The target is a host attachment protein from Desulfobacterales, possibly a single domain of it.

Target sequence: MSDNLIVVVNRASARFFTLEPAKFPKIESGPRLKPHAELVNADIQSARDNFADSKTGRGAAPQGGGVHGYDDKRDQHLDELRRRFATRVLKRIHKQRKSEGAGTVILAASVRMRRFLYPELDDQARHGFRLHKLSKNMINFTPQKIHAHLAGENLIPRQQKP

Starting binder sequence: GVSEEEIRKAYEKYLEEVGFMGFQNFKSVARVLVKLSEKAKSKEEAVELLKIFNKEEAEDYFDEEEEIEKAVEKLLKIALIFYDKGKEALEKNQ

The predicted pose of the binder on its target:
């Protein structure tokens, strides 16, 4: 049972952690971030390949249309991919929060993912848990660096020596 | 185009510039950078397309516009190295 669920998200993946107390505080450091299985956006490679195939003039407007006309369709496609991945992330947050008995969710999402996560989590939080939304993308941080940052924001306790 | 070995060598050589995305993501990104460089109708078109693509990728890792723009330029530097090597190889084959 862990009170804090920490989620770090971008378009490509979502990393999940719980904050676990030291079993034996007198002889081991705690609390610690315990990683859980991440979610990977299986569509990310397809999205990258789609850019290359569509932007080089194959099927694009060959005269006058140029790169600029393409951007609207690309943006819509990327937003659909983000929305679909966000739906998977939201379902996993709900499931894991319930299974851990977590009263607090701490979320750090990349800028482009926030609009697909924030409204839905704000709605859920009104009736069930405390939500902290960070304006810091930590997707490439180590667990130790994530912990230090969150502790510096006074969101979780610092790791303490025995 | 470009072998995984060449991509790994570029990743290791330019780790300070591209390490923010990790090797598997860089490998995927690098194949697109090479493909755009090979298919673009001019160097100017290649640069324009690469900047757009690089911004999409950089936004996954950085929040601030200044950091995003720095990452875009770092990726562009690498993409232009692949572009120049690709053009050199085509000239040798002709």
């Amino acid at each position: 049972m862990s009170d804090n669920l920490i989620v770090v998200v971008n378009r490509a993946s979502a990393r999940f952690f719980t904050l676990e107390p030291a079993k034996f505080p007198k002889i081991e450091s705690g609390p610690r971030l315990k990683p859980h299985a991440e979610l990977v956006n299986a569509d990310i490679q397809s999205a990258r390949d789609n850019f290359a195939d569509s932007k080089t003039g194959r099927g694009a407007a060959p005269q006058g249309g140029g790169v600029h006309g393409y951007d609207d369709k690309r943006d819509q496609h990327l937003d659909e991919l983000r929305r679909r991945f966000a739906t998977r992330v939201l379902k996993r947050i709900h499931k894991q929060r319930k299974s851990e008995g977590a009263g607090t969710v701490i979320l750090a999402a990349s800028v482009r993912m926030r609009r697909f996560l924030y409204p839905e989590l704000d709605d859920q939080a009104r009736h069930g848990f405390r939500l902290h939304k960070l304006s810091k993308n930590m997707i490439n941080f180590t667990p130790q660096k994530i912990h230090a940052h969150l502790a510096g924001e006074n969101l979780i306790p610092r790791q303490q020596k025995p | 185009g470009v072998s995984e070995e060449e991509i790994r060598k570029a990743y290791e050589k330019y780790l300070e510039e591209v390490g923010f995305m990790g090797f598997q993501n860089f490998k995927s990104v690098a194949r697109v950078l090479v493909k755009l460089s090979e298919k673009a109708k001019s160097k100017e078109e290649a640069v324009e397309l690469l900047k757009i693509f690089n911004k999409e990728e950089a936004e996954d890792y950085f929040d601030e516009e200044e950091e995003i723009e720095k990452a875009v330029e770092k990726l562009l530097k690498i993409a232009l190295i692949f572009y120049d090597k690709g053009k050199e190889a085509l000239e040798k084959n002709q």

Every structure and outcome described here was computed, and none was measured in a laboratory.

Trial 1 introduced R8E+L49D+L50Y+K85M and ranked higher than the starting design, becoming the parent sequence. In the binder's third helix, L49 had rested against target K55 and V67. D49 gave up V67 but formed a salt bridge with K55, a natural pairing for an acid beside a lysine. Binder K39 also traded its contact with target T56 for a hydrogen bond to the backbone of target A52. Binder positions 8, 50 and 85 made no lasting contact before or after. The salt bridge was a plausible source of the gain, but no change was tested alone.

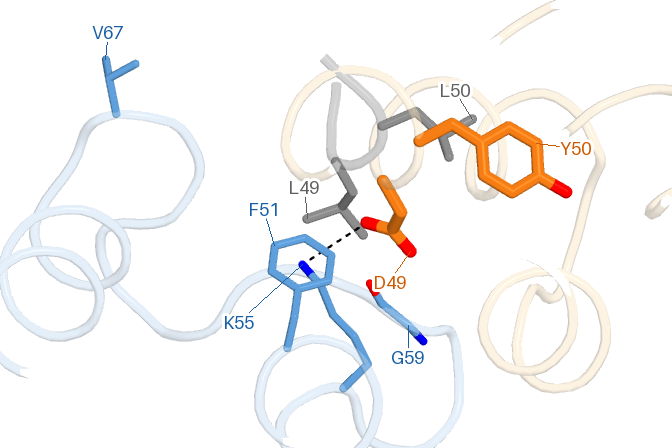
L49D and L50Y are shown with target F51, K55, G59 and V67, with old side chains in gray, new ones in orange and target residues in blue. In every panel, a dashed line is a polar contact in that particular model; only those that persist from model to model count as bonds in the text.

In trial 2, F53M was predicted to be deleterious. Methionine at this third-helix position still met target R48 and F51, as phenylalanine had, but binder E57 stopped packing against R48. A flat, rigid ring may have supported the arginine and the aromatic side chain better than a flexible thioether could.

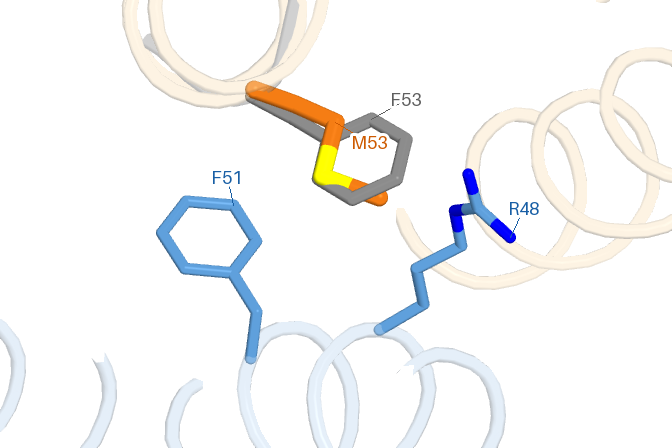
F53M is shown with target R48 and F51.

Trial 3, S28G, ranked higher and was carried forward into the parent sequence. In the second helix, serine had hydrogen-bonded to target Q45 and R48 and lain against R48. Glycine kept only a bond to Q45, made through its backbone, while binder N25 gained packing against R48. Removing the side chain may have let the two helices settle together more comfortably, outweighing the lost hydrogen bond.

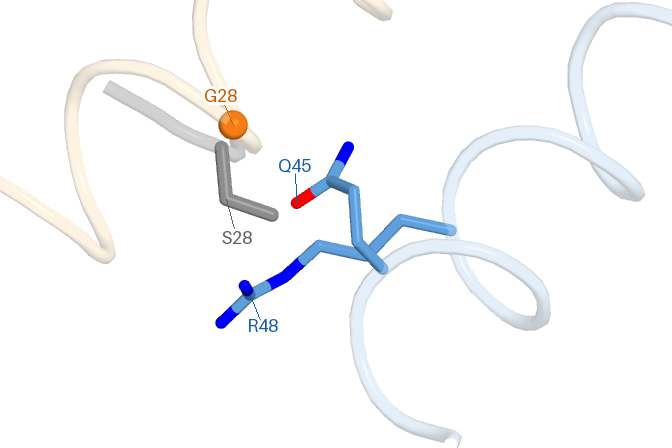
S28G is shown with target Q45 and R48.

N25Q, in trial 4, was predicted to be neutral, and the parent sequence kept asparagine. The longer amide preserved the hydrogen bond from the second helix to target R48 but no longer packed against it. That packing therefore seemed to matter little on its own.

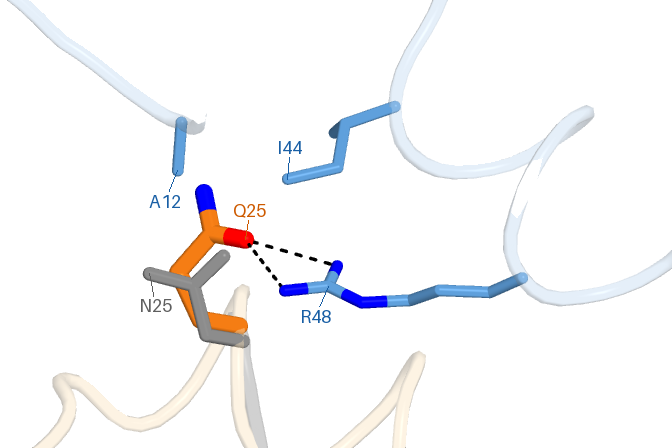
N25Q is shown with target A12, I44 and R48.

Trial 5 tested F62L, which ranked lower. Binder F62, in the loop after the third helix, only grazed target N137 and N140, and leucine grazed just N137. A new salt bridge between binder R31 and target D49 did not compensate. Such faint contacts hardly explained the decline, so the ring may have served mainly to brace the binder's own loop.

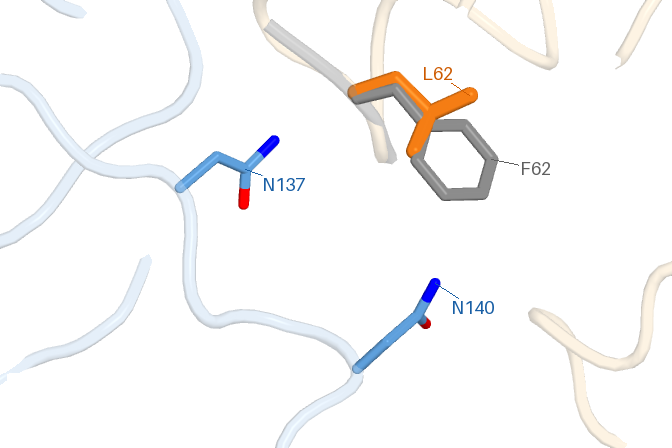
F62L is shown with target N137 and N140.

With V32I, trial 6 also ranked below the parent sequence. Valine in the second helix had touched target R48, and isoleucine reached target D49 and A52 as well. Binder K35 gained a salt bridge to that aspartate, but binder N25 and E57 both lost their packing against R48. The extra methyl group may have crowded a closely fitted spot, adding contacts while disturbing the arrangement around the arginine.

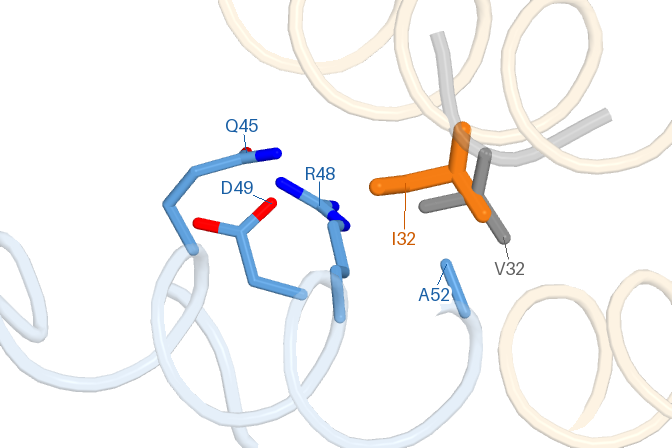
V32I is shown with target Q45, R48, D49 and A52.

The change in trial 7, Y61F, was predicted to be deleterious. At the end of the third helix, the ring still lay against target I139, but the residue's backbone hydrogen bond to target N137 disappeared. Since the hydroxyl had not made that bond, its effect was presumably indirect, perhaps through the positioning of the ring and helix end.

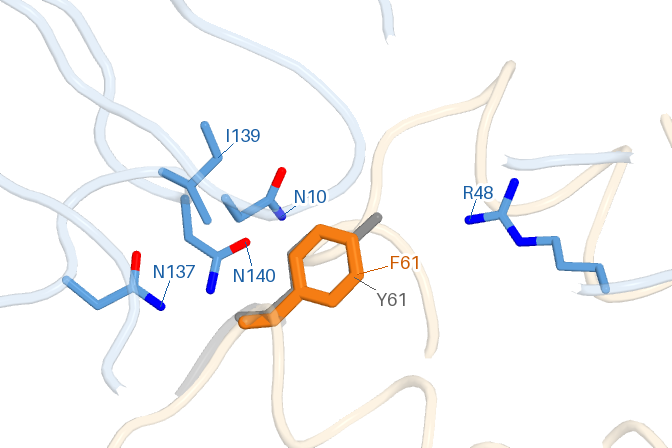
Y61F is shown with target N10, R48, N137, I139 and N140.

Trial 8 made the loop change F62G and ranked much lower. Glycine retained a faint contact with target N137 but none with N140, which binder F20 now leaned against, and binder N25 lost its packing with target R48. These small differences did not account for so large a drop. As glycine fared worse than leucine, the loop probably benefited from hydrophobic bulk and limited flexibility.

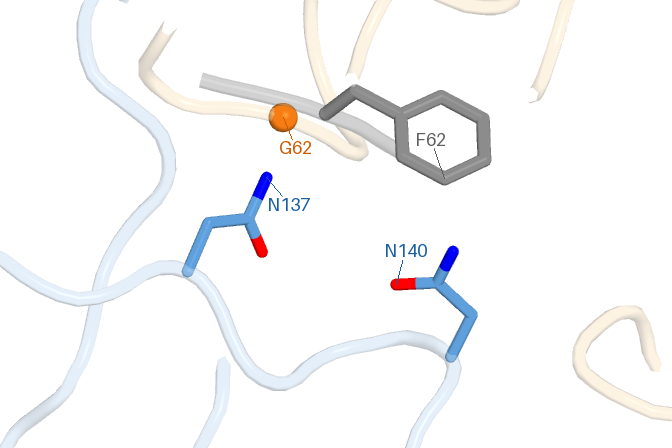
F62G is shown with target N137 and N140.

For trial 9, E56F was predicted to be strongly deleterious. In the third helix, glutamate had lain against target R74 and L78 and formed a salt bridge with R74. Phenylalanine abandoned R74, touched target R11, A47, R48, F51 and L78, and bonded to R11 through its backbone. Other contacts appeared too, including a salt bridge from binder E59 to R11, but binder N25 lost its hold on R48 and binder G28 its bond to target Q45. The ring seemed to wedge into the interface at the cost of both a charge pair and the seating of the second helix.

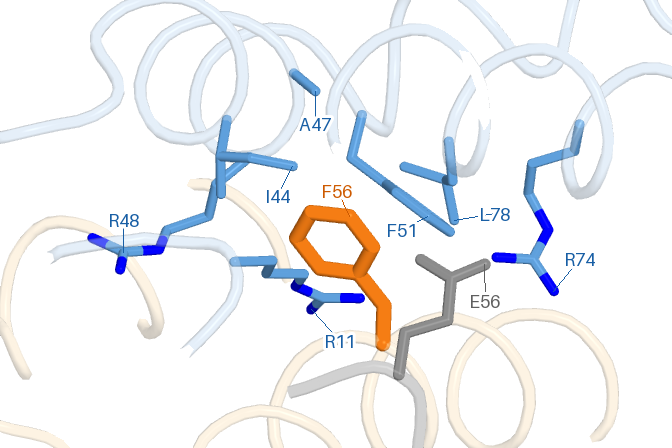
E56F is shown with target R11, I44, A47, R48, F51, R74 and L78.

Trial 10 combined R31L+E45Q+E59R+D63N and ranked far lower, with no reliable placement of the binder on the target. In the parent sequence, binder R31 and E45 had only skimmed target Q45 and R58, respectively. Binder E59 had formed a salt bridge with target R112, while binder D63 had paired with target R114, touched V111 and N137, and bonded to the N137 backbone. Reversing one acid's charge and neutralizing the other beside these arginines was the likeliest cause, although the changes were not separated.

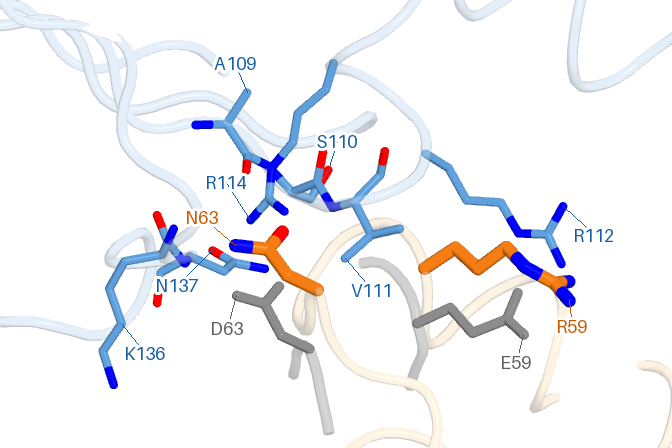
D63N and E59R are shown with target A109, S110, V111, R112, R114, K136 and N137, with the variant overlaid on the parent sequence's pose.

L36D ranked far below the parent sequence in trial 11. Leucine in the second helix had covered target F51 and A52, whereas aspartate scarcely reached either. A short, charged side chain was a poor match for this nonpolar patch, and it probably gave up hydrophobic burial while being costly to strip of water.

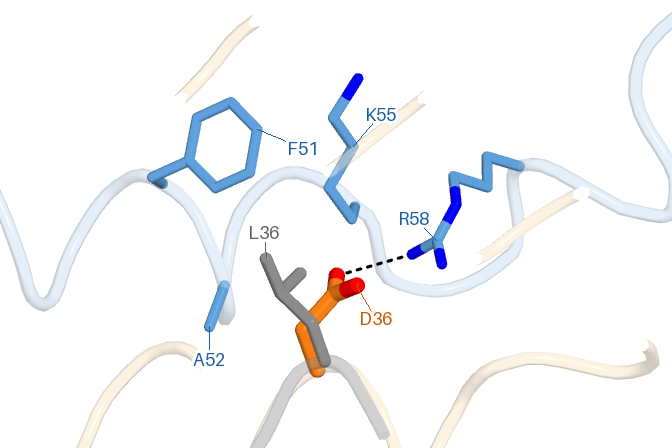
L36D is shown with target F51, A52, K55 and R58.

In trial 12, E56A ranked lower. Alanine lost the salt bridge to target R74 and only brushed target R11, R74 and L78, while binder N25 again lost its packing against target R48. Both a small and a large nonpolar replacement had now fallen short, suggesting that this position relied on glutamate's charge and reach. Leaving space appeared less disruptive than inserting a ring.

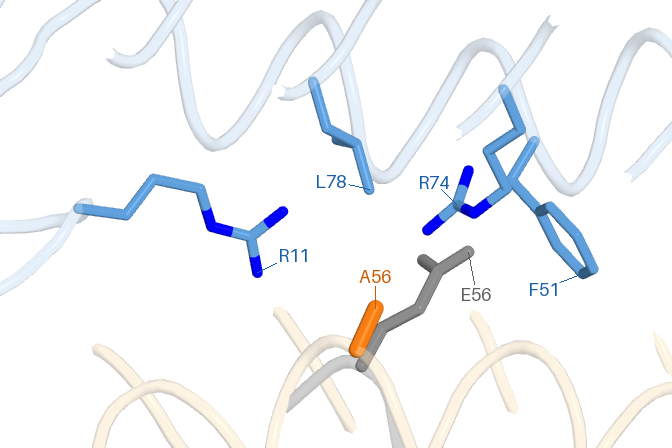
E56A is shown with target R11, F51, R74 and L78.

Trial 13, D60L, was predicted to be highly deleterious. Near the end of the third helix, aspartate had nestled against target N10 and R11, forming a salt bridge with the latter. Leucine kept the backbone hydrogen bonds to target N10 and N137 and touched R11 and A12, but could not pair with the charge. Binder E56 gained a backbone bond to R11 and left target L78, while binder N25 lost its packing with target R48 and binder G28 its bond to target Q45. The acid seemed to anchor the binder in a way that backbone bonds alone could not.

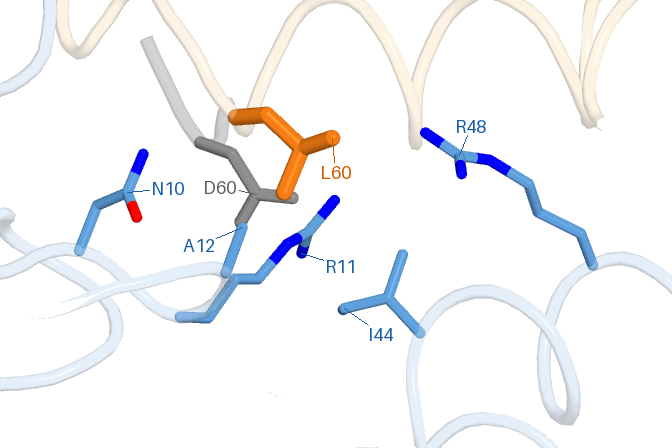
D60L is shown with target N10, R11, A12, I44 and R48.

K35R+I52M+E56A+E59Q ranked much lower in trial 14. Binder R35 kept the lysine's contacts with target A52 and D53 and added a salt bridge to target D49, while binder M52 met target F51 as isoleucine had. However, binder A56 lost target R74 and L78, and binder Q59 touched target R112 without the former salt bridge. The drop exceeded that of E56A alone, so the other changes together probably added harm, possibly through the loss of another acid.

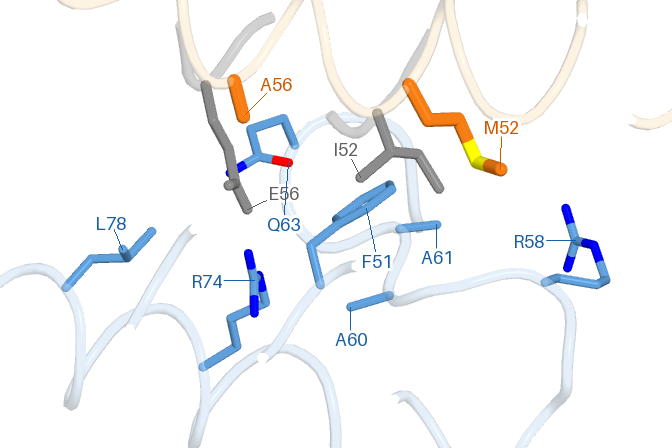
I52M and E56A are shown with target F51, R58, A60, A61, Q63, R74 and L78.

Trial 15 brought E48R+I52F+F53L+D60E into the third helix and was predicted to be deleterious. Binder position 48 still had no stable contact. Binder F52 reached target R74 as well as F51, while binder L53 kept F51 but lost target R48. Binder E60 exchanged the salt bridge with target R11 for one with R82, left N10, and hydrogen-bonded to S110 and the backbones of R11 and V111. The binder shifted on the target, and its Q24 found target A12 and R48, but its N25 lost R48 and its E57 no longer packed there. The new contacts apparently did not repay the disruption, which could not be assigned to any one change.

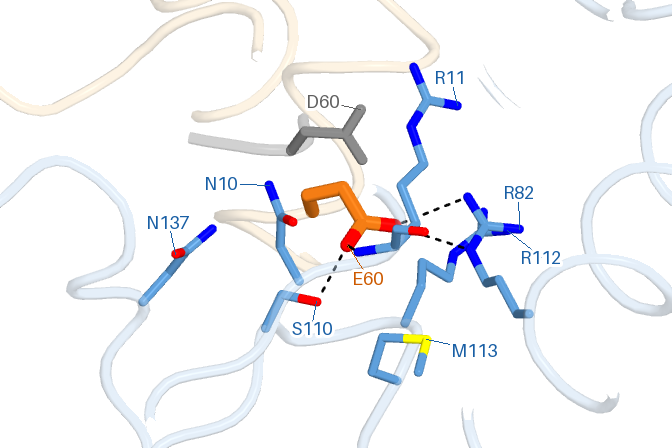
D60E is shown with target N10, R11, R82, S110, R112, M113 and N137.

In trial 16, F20Y+G28S+Y50L+F62Y ranked far lower. Binder Y20, in the first helix, made firmer contact with target N140. Binder L50 remained without a lasting partner, and binder Y62 grazed target N137 and N140 as before. Serine at binder position 28 recovered its original contacts with target Q45 and R48, while binder N25 lost its packing against R48 and binder K39 its bond to the target A52 backbone. Undoing the beneficial S28G likely contributed, but the contacts did not explain the full drop.

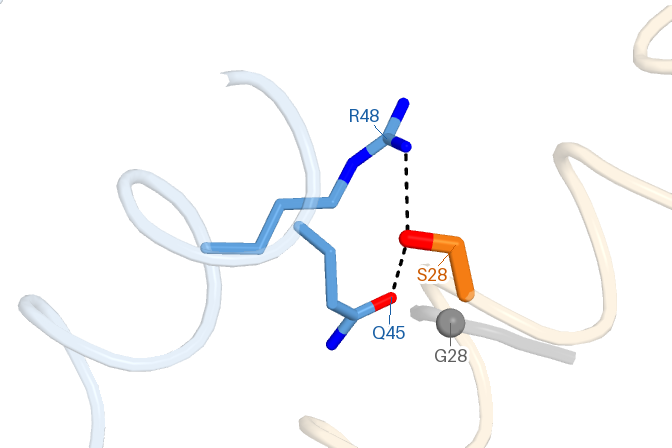
G28S is shown with target Q45 and R48.

Trial 17 tested F62N, and the change was predicted to be strongly deleterious. Asparagine only skimmed target N137, and the faint contact with N140 vanished, again too little to explain the result. With leucine costing less than either glycine or asparagine, a structural role for a large hydrophobic side chain in this binder loop remained the best inference.

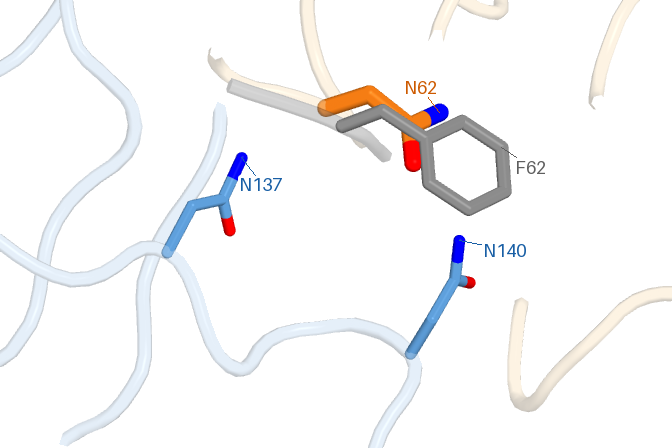
F62N is shown with target N137 and N140.

The best design overall was the one from trial 3, carrying R8E+S28G+L49D+L50Y+K85M. It ranked far higher than the starting design, and its interface was predicted with confidence.

Final binder sequence: GVSEEEIEKAYEKYLEEVGFMGFQNFKGVARVLVKLSEKAKSKEEAVEDYKIFNKEEAEDYFDEEEEIEKAVEKLLKIALIFYDMGKEALEKNQ

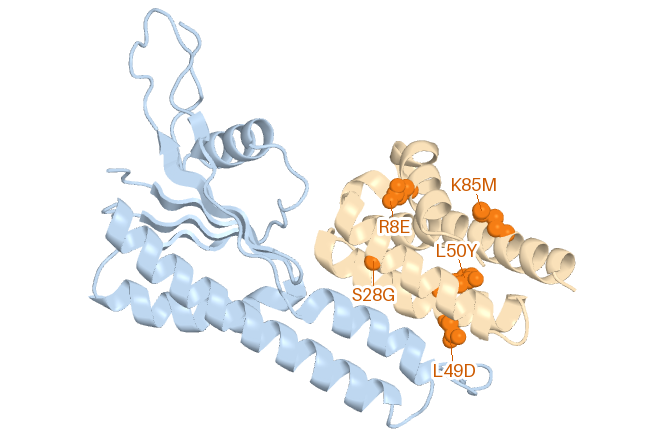
The whole final complex is shown with the target in pale blue, the binder in pale orange and the side chains that differ from the start as orange spheres.

Against this target, the predictions favored a binder that offered acids to the exposed basic residues. Binder E56 paired with target R74 and binder D60 with target R11, and single nonpolar replacements of either ranked lower. Binder D49, E59 and D63 met target K55, R112 and R114, respectively, though their support came only from combined changes. Binder E57 bridged target R11 and R48 but was never varied.

Along the target helix bearing Q45, R48, F51 and A52, the predictions favored a close fit from the binder: glycine at 28, valine at 32, leucine at 36 and phenylalanine at 53, with either amide tolerated at 25. Near the target's N137 loop, they favored tyrosine at binder position 61 and phenylalanine at 62, despite the latter's slight contact. They disfavored removing the interface acids, placing a charge against target F51 and A52, making position 62 small or polar, and adding bulk at 32 or 56, even when that bulk created new contacts.